Researcher: How does a nanobody grip a mostly helical surface where hydrophobic side chains lie among polar and charged ones? The target is an antitoxin from unclassified Candidatus Altiarchaeales, possibly just one domain of it.

Target sequence: MTTASHYVFMDLEEMIKNGKYSKLHEISEKYSDRYNEDNELQTICDKIINSLATENQQELENIKKDLQQLINTRKMQTGGGSRLWFEDRR

Starting nanobody: QVQLQESGGGLVQPGGSLRLSCAASGLTEPPLFMGWFRQAPGKEREFVAMITWRGGSTDYADSVKGRFTISRDNGKNTVYLQMDSLKPEDTAVYYCAAYEPGRPFSLRSGLYSSWGQGTQVTVSS

Predicted complex (target, then binder):
């Protein structure tokens, strides 16, 4: 199972902030075969589309929060690195 | 079922203008959004512009921003692309696309479920 990196969710966040919804098309066209089992990516994209269609500003704010959580979670998926930072305290 | 009919393509000199139209039929509800794409010979289809139906929010590819304007006629399920200051690199087949109502998003199925057959735009001196 291949999941999208935190950079994909950062691009989605920037998309919302800047109104550049072409990123949804780009993600769909470039990544559908690779990330078709990434349920979190599909769920957040579906929420974005529905919020755009209904102009639900509160839901867009909730989506921004969800994106931040996904970014943080996906950054930590490599493991080890945060422990090195913590213990070394450079 | 859903049919998209583009019109308005043609041959124009650099610096000229064209207005493309796309009418959607076979929908029982307005589309959630519509957009324009283009494909030049030997290149992949690329995004040009999109508009959300209810709110009228728009987005453009950087290469056309400031020169192209997308708009809609809510009463006719029709979207327009006003193309000004045309350049030879705008030469392509332009496709209309729609996101149909009631269709849940899936990466596998793609963002746009309906596409037109395309209209040729040629910018040449």
């Amino acid at each position: 199972m291949t999941t999208a990196s935190h950079y994909v969710f950062m691009d989605l966040e920037e998309m919302i902030k800047n109104g550049k919804y072409s990123k949804l098309h780009e993600i769909s066209e470039k990544y559908s075969d690779r990330y078709n089992e990434d349920n979190e990516l599909q769920t957040i994209c579906d929420k974005i589309i529905n919020s755009l269609a209904t102009e639900n500003q509160q839901e867009l704010e909730n989506i921004k929060k969800d994106l931040q959580q996904l970014i943080n979670t996906r950054k930590m998926q490599t493991g080890g690195g945060s422990r090195l930072w913590f213990e070394d305290r450079r | 079922q859903v049919q998209l009919q583009e019109s308005g393509g043609g041959l124009v000199q650099p610096g000229g203008s064209l207005r493309l139209s796309c009418a959607a039929s076979g929908l029982t509800e307005p589309p959630l959004f519509m957009g324009w794409f283009r494909q030049a010979p030997g290149k992949e289809r690329e995004f040009v512009a999109m508009i959300t139906w209810r709110g009228g929010s728009t987005d453009y590819a950087d290469s056309v921003k400031g020169r192209f304007t997308i708009s809609r006629d809510n009463g006719k399920n029709t979207v327009y692309l006003q193309m000004d200051s045309l350049k030879p690199e705008d030469t392509a087949v332009y496709y209309c696309a729609a996101y149909e109502p009631g269709r849940p998003f899936s990466l596998r199925s793609g963002l746009y479920s309906s596409w037109g057959q395309g209209t040729q735009v040629t910018v040449s001196s």

Modeller: It needs to cover the greasy patches while leaving polar groups a partner or access to water. All structures and outcomes here are computed, so experiments could disagree. Numbering runs sequentially along each chain, without an antibody scheme. Substitutions are always in the nanobody, and the parent sequence is the best design so far.

Researcher: Take histidine in place of Ser57 in CDR2, which has no stable contact, and methionine in place of Leu111 in CDR3, which lies against target Leu24, His25 and Ile49.

Modeller: The modelled interface improves, and this mutant becomes the parent sequence. His57 reaches target Tyr21 and hydrogen-bonds to the Gly19 backbone, while Met111 keeps Leu24 and His25 but leaves Ile49. Histidine's longer reach may help, though neither substitution is isolated.

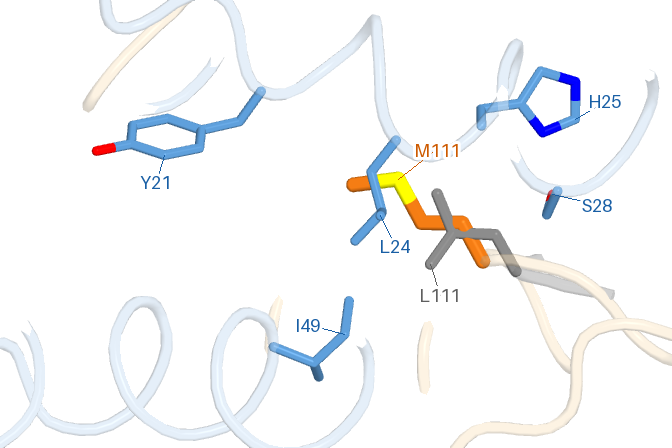
Methionine in place of Leu111 near target Leu24, His25 and Ile49, with the old side chain gray, the new orange and target residues blue. Throughout, dashed lines are the polar contacts of just the one model drawn; some don't hold up in repeat predictions, and the text doesn't count them.

Researcher: What about tyrosine in place of Pro104 and isoleucine in place of Leu107, both in CDR3? The proline grazes target Asp46; the leucine contacts target Ser28, Ser32, Leu41 and Gln42, bonding to Gln42 through its backbone.

Modeller: Predicted binding is weaker. No reliable pose emerges, so contacts cannot explain why.

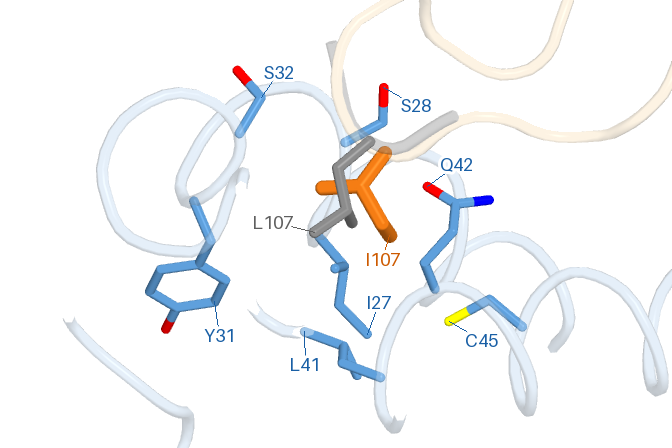
Isoleucine in place of Leu107, near target Ser28, Ser32, Leu41 and Gln42.

Researcher: Suppose isoleucine in place of Leu107 comes instead with serine in place of Thr52, a CDR2 residue without lasting contacts.

Modeller: The modelled interface deteriorates. Ser52 only brushes the target. Ile107 reaches target Tyr35 but loses Leu41 and Gln42, hydrogen bond included, and His57 loses its partners. Branching next to the backbone may fit poorly at 107.

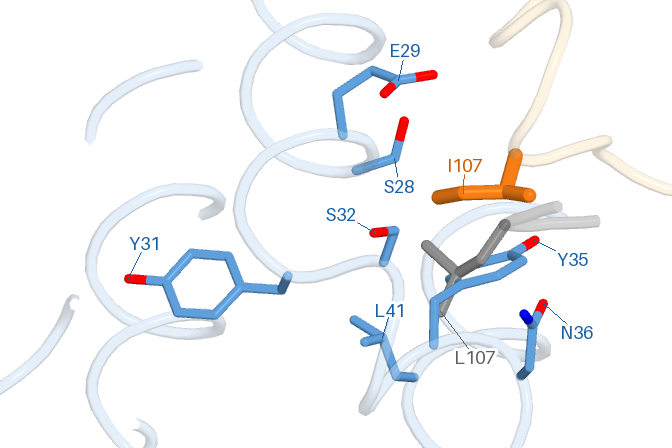
Isoleucine in place of Leu107, near target Ser28, Ser32 and Tyr35.

Researcher: Consider phenylalanine in place of Leu32 in CDR1, asparagine in place of Gly55 in CDR2, and threonine in place of Ser106 in CDR3. Leu32 rests on target Ala53, Gly55's backbone bonds to target Glu55, and Ser106 skims target Gln42.

Modeller: This mutant is less likely to bind, by the model. Its placement is uncertain, and no single substitution can be blamed.

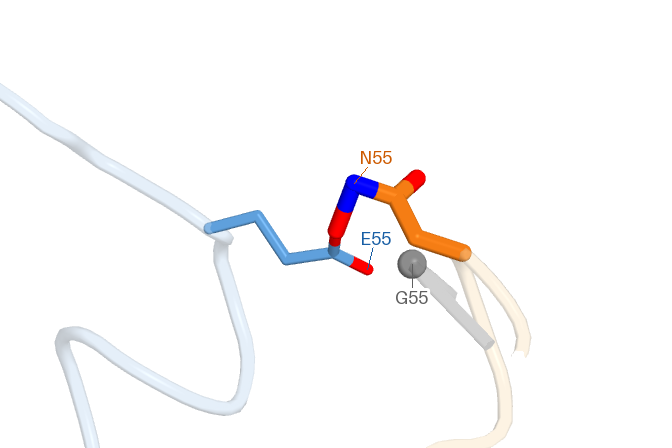
Asparagine in place of Gly55, beside target Glu55.

Researcher: And tyrosine in place of Pro104 with histidine in place of Ser106, where the old residues just reach target Asp46 and Gln42?

Modeller: The pair is predicted to diminish binding. Without a dependable pose, the cause stays open.

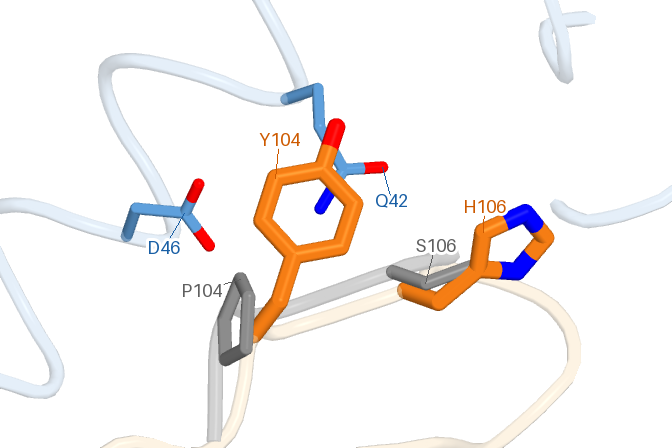
Tyrosine in place of Pro104 and histidine in place of Ser106, near target Gln42 and Asp46.

Researcher: How about threonine in place of His57, aspartate in place of Phe105 and asparagine in place of Ser106? His57 meets target Gly19 and Tyr21, and Ser106 grazes Gln42. Phe105, in CDR3, covers target Ser28, Cys45, Asp46 and Ile49, its backbone bonding to Asp46.

Modeller: Predicted binding is much weaker, with no trustworthy pose. Plausibly, trading a hydrophobic ring for a negative charge beside target Asp46 is costly.

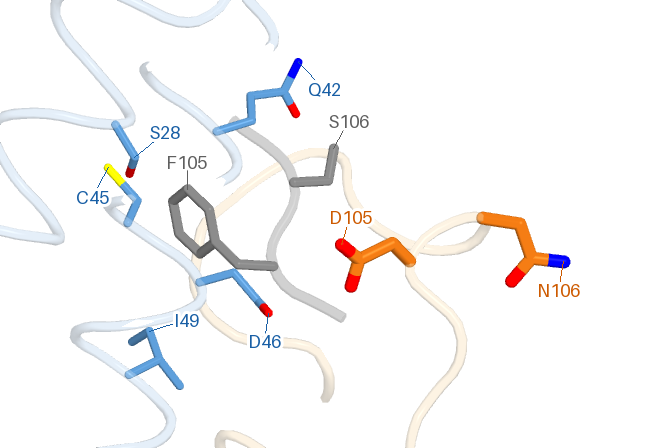
Aspartate in place of Phe105 and asparagine in place of Ser106, overlaid on the earlier pose near target Gln42, Asp46 and Ile49.

Researcher: Take lysine in place of Gly55, threonine in place of Asp59 and valine in place of Tyr99. Gly55 bonds to target Glu55. Asp59, in CDR2, forms a salt bridge with target Lys20 and hydrogen bonds with Ser22. Tyr99, in CDR3, leans on target Ile49.

Modeller: The set is predicted to be very harmful, and yields no convincing pose. Threonine cannot form that salt bridge, which may contribute.

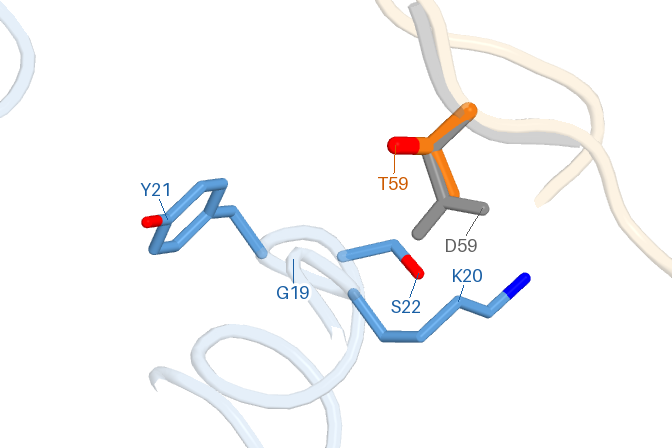
Threonine in place of Asp59, overlaid on the earlier pose near target Lys20 and Ser22.

Researcher: What of tyrosine in place of Arg54, leucine in place of Asp59 and leucine in place of Arg108? Arg54, in CDR2, brushes target Ala53, Thr54 and Glu55. Asp59 holds target Lys20 and Ser22, and Arg108, in CDR3, pairs with target Asp33.

Modeller: This mutant is far less likely to bind, by the model. No pose is credible, but removing the binder's side of both salt bridges is a reasonable suspect.

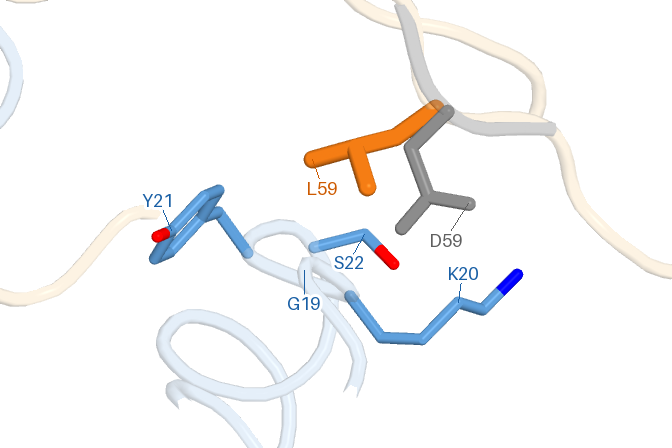
Leucine in place of Asp59, overlaid on the earlier pose near target Lys20 and Ser22.

Researcher: Then serine in place of Phe33 in CDR1, and isoleucine in place of Phe105? Both rings contact target Ile49, and Phe105 also covers Ser28, Cys45 and Asp46.

Modeller: Together they are predicted to diminish binding sharply. The pose is unresolved, though smaller side chains would probably leave target Ile49 poorly covered.

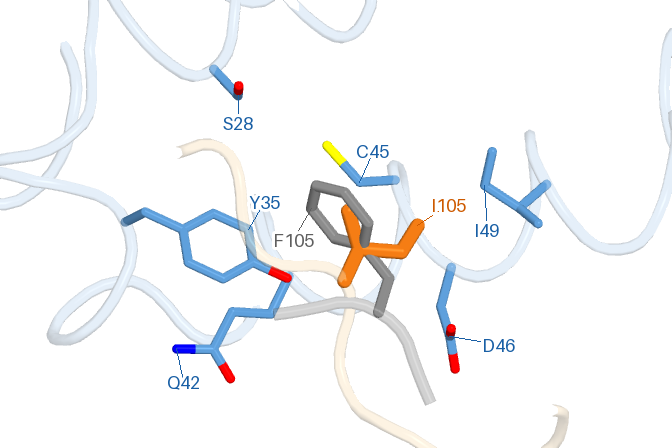
Isoleucine in place of Phe105, near target Cys45, Asp46 and Ile49.

Researcher: Consider lysine in place of Arg54, arginine in place of Tyr99 and tyrosine in place of Pro104. Tyr99 sits against target Ile49; Arg54 skims target Ala53 through Glu55, and Pro104 skims Asp46.

Modeller: Predicted binding is stronger, making this the parent sequence. Lys54 settles against target Ala53 and Thr54, bonding to the Thr54 backbone. Tyr104 lies on target Asp46, while Arg99 only grazes Ile49. Binder Phe33 and Thr52 gain target Leu52, although His57 loses its contacts. Closer packing may explain the gain, but the credit cannot be divided.

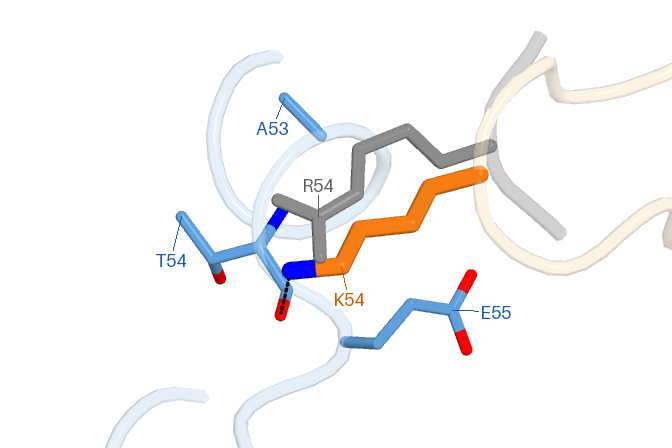
Lysine in place of Arg54, near target Ala53, Thr54 and Glu55.

Researcher: What about threonine in place of Lys54, which holds target Ala53 and Thr54, and glutamine in place of Tyr112, a CDR3 residue against target His25?

Modeller: The modelled interface deteriorates badly, leaving no reliable pose. Shorter reach at 54 or the missing ring at 112 could be responsible.

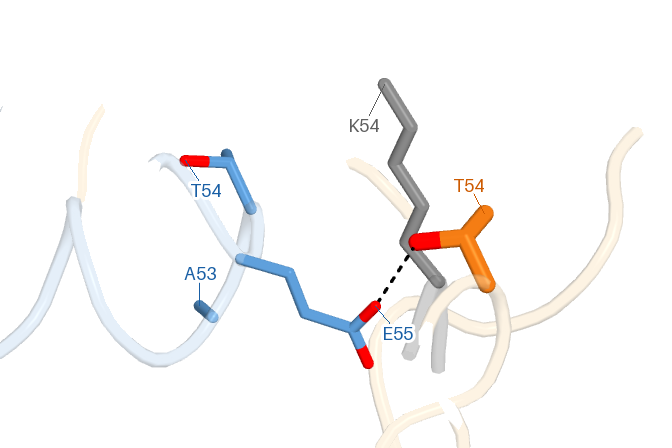
Threonine in place of Lys54, near target Ala53, Thr54 and Glu55.

Researcher: And valine in place of Leu107 with proline in place of Gly110, also in CDR3? Leu107 now contacts target Ile27, Ser28, Ser32, Tyr35 and Gln42; Gly110 brushes Ser28.

Modeller: The pair is predicted to be harmful. Pro110 meets target Ser28, Tyr35 and Cys45, but Val107 makes only glancing contacts and loses the Gln42 hydrogen bond. Like isoleucine, valine branches early, suggesting that leucine's shape matters.

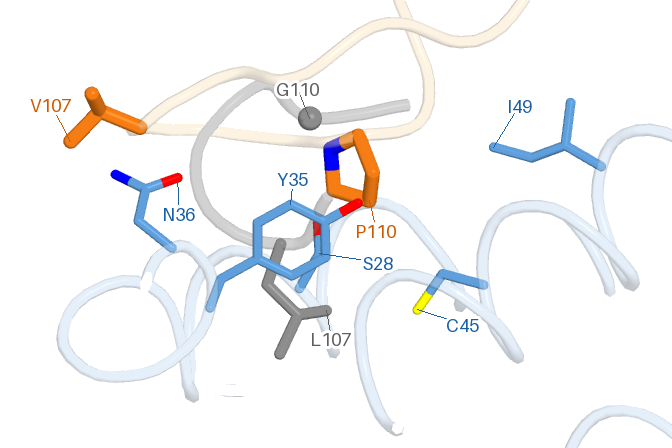
Valine in place of Leu107 and proline in place of Gly110 near target Ser28, Tyr35 and Cys45, with the old binder overlaid on the new pose.

Researcher: Suppose we have histidine in place of Tyr104, which rests on target Asp46, and serine in place of Gly110, close to target Ser28.

Modeller: Predicted binding weakens. His104 has no persistent contact, and Ser110 merely skims target Ser28 and Glu29. The smaller ring may fall short of Asp46.

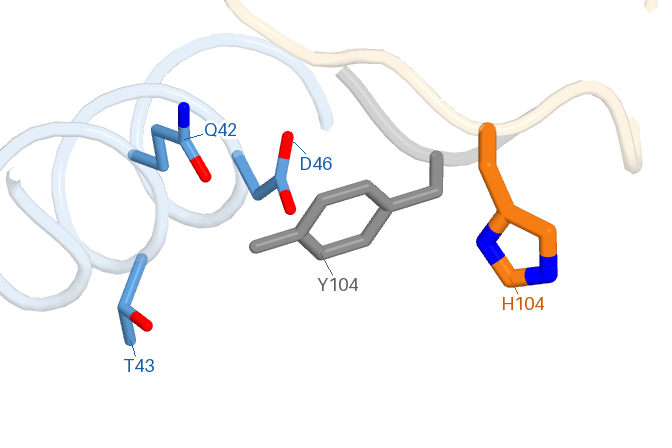
Histidine in place of Tyr104, near target Gln42, Thr43 and Asp46.

Researcher: How about alanine in place of Gly55, whose backbone bonds to target Glu55, and leucine in place of Tyr112, against target His25?

Modeller: By the model, this mutant is much less likely to bind. Leu112 keeps target His25, but Ala55 loses the hydrogen bond, and Tyr104 leaves target Asp46. Position 55 may need a backbone shape that glycine adopts most easily, though position 112 could matter too.

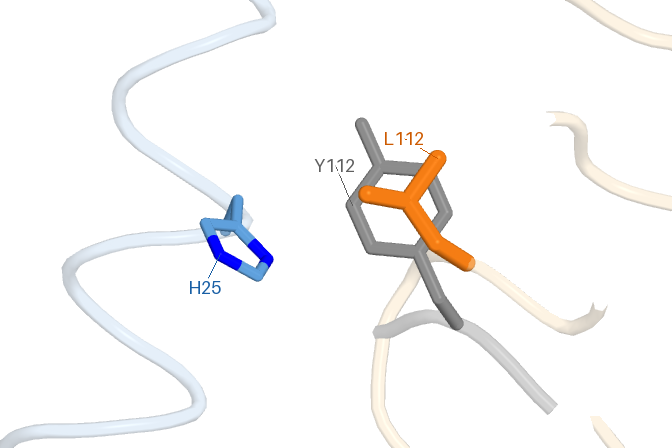
Leucine in place of Tyr112, beside target His25.

Researcher: Take aspartate in place of Ser106, serine in place of Arg108 and arginine in place of Met111. Ser106 grazes target Gln42, Arg108 now meets target Asn36, and Met111 covers target Tyr21, Leu24 and His25.

Modeller: These are predicted to diminish binding greatly. No pose is dependable, but a charge at 111 would probably suit that largely hydrophobic patch poorly.

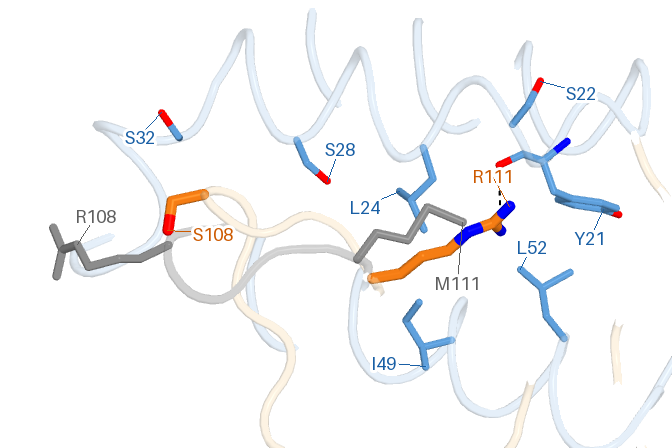
Arginine in place of Met111 and serine in place of Arg108, with target Tyr21, Leu24 and Ser28.

Researcher: What about phenylalanine in place of Leu32, on target Ala53, and histidine in place of Ser106, just reaching target Gln42?

Modeller: The modelled interface improves, and both are carried forward. Phe32 keeps target Ala53, and His106 lightly touches target Ser28 and Gln42. Binder Tyr104 gains a hydrogen bond to target Thr43, and Phe105 gains Ser28 and Gln42, so CDR3 may sit more snugly. Both substitutions appear in earlier losing mutants, His106 even alongside Tyr104, so context seems to matter.

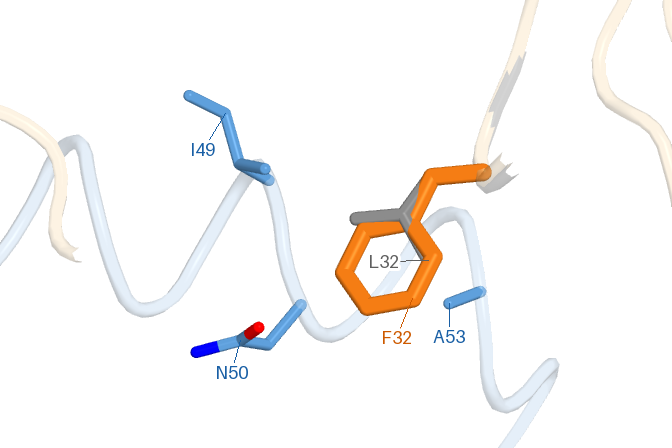
Phenylalanine in place of Leu32, near target Ile49, Asn50 and Ala53.

Researcher: Which design is best overall?

Modeller: That last mutant, carrying Phe32, Lys54, His57, Arg99, Tyr104, His106 and Met111. Its predicted binding is much stronger than the starting design's, with moderate confidence in the interface.

Final nanobody: QVQLQESGGGLVQPGGSLRLSCAASGLTEPPFFMGWFRQAPGKEREFVAMITWKGGHTDYADSVKGRFTISRDNGKNTVYLQMDSLKPEDTAVYYCAAREPGRYFHLRSGMYSSWGQGTQVTVSS

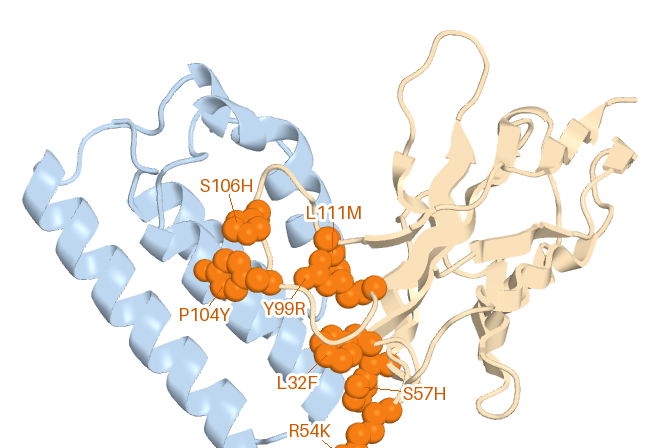
The final complex, with the target pale blue, the binder pale orange and side chains that differ from the start as orange spheres.

Researcher: So what does this target want from a binder?

Modeller: The predictions favor hydrophobic cover for its helices: binder Phe33 and Phe105 over target Ile49, Leu107 among target Ser28, Tyr35 and Gln42, and leucine or methionine at 111 against target Leu24. Binder Tyr112 and framework Phe37 and Trp115 gather at target His25.

They also favor polar anchors: binder Asp59 for target Lys20 and Ser22, Gly55's backbone for target Glu55, and Tyr104 for target Thr43 and Asp46, with long, positively charged Lys54 near target Glu55.

They disfavor losing Asp59's charge, replacing Gly55 or Tyr112, shrinking the rings at 33 and 105, early branching at 107, and charges at 105 or 111. Since every mutant combines substitutions, each of these preferences remains an inference.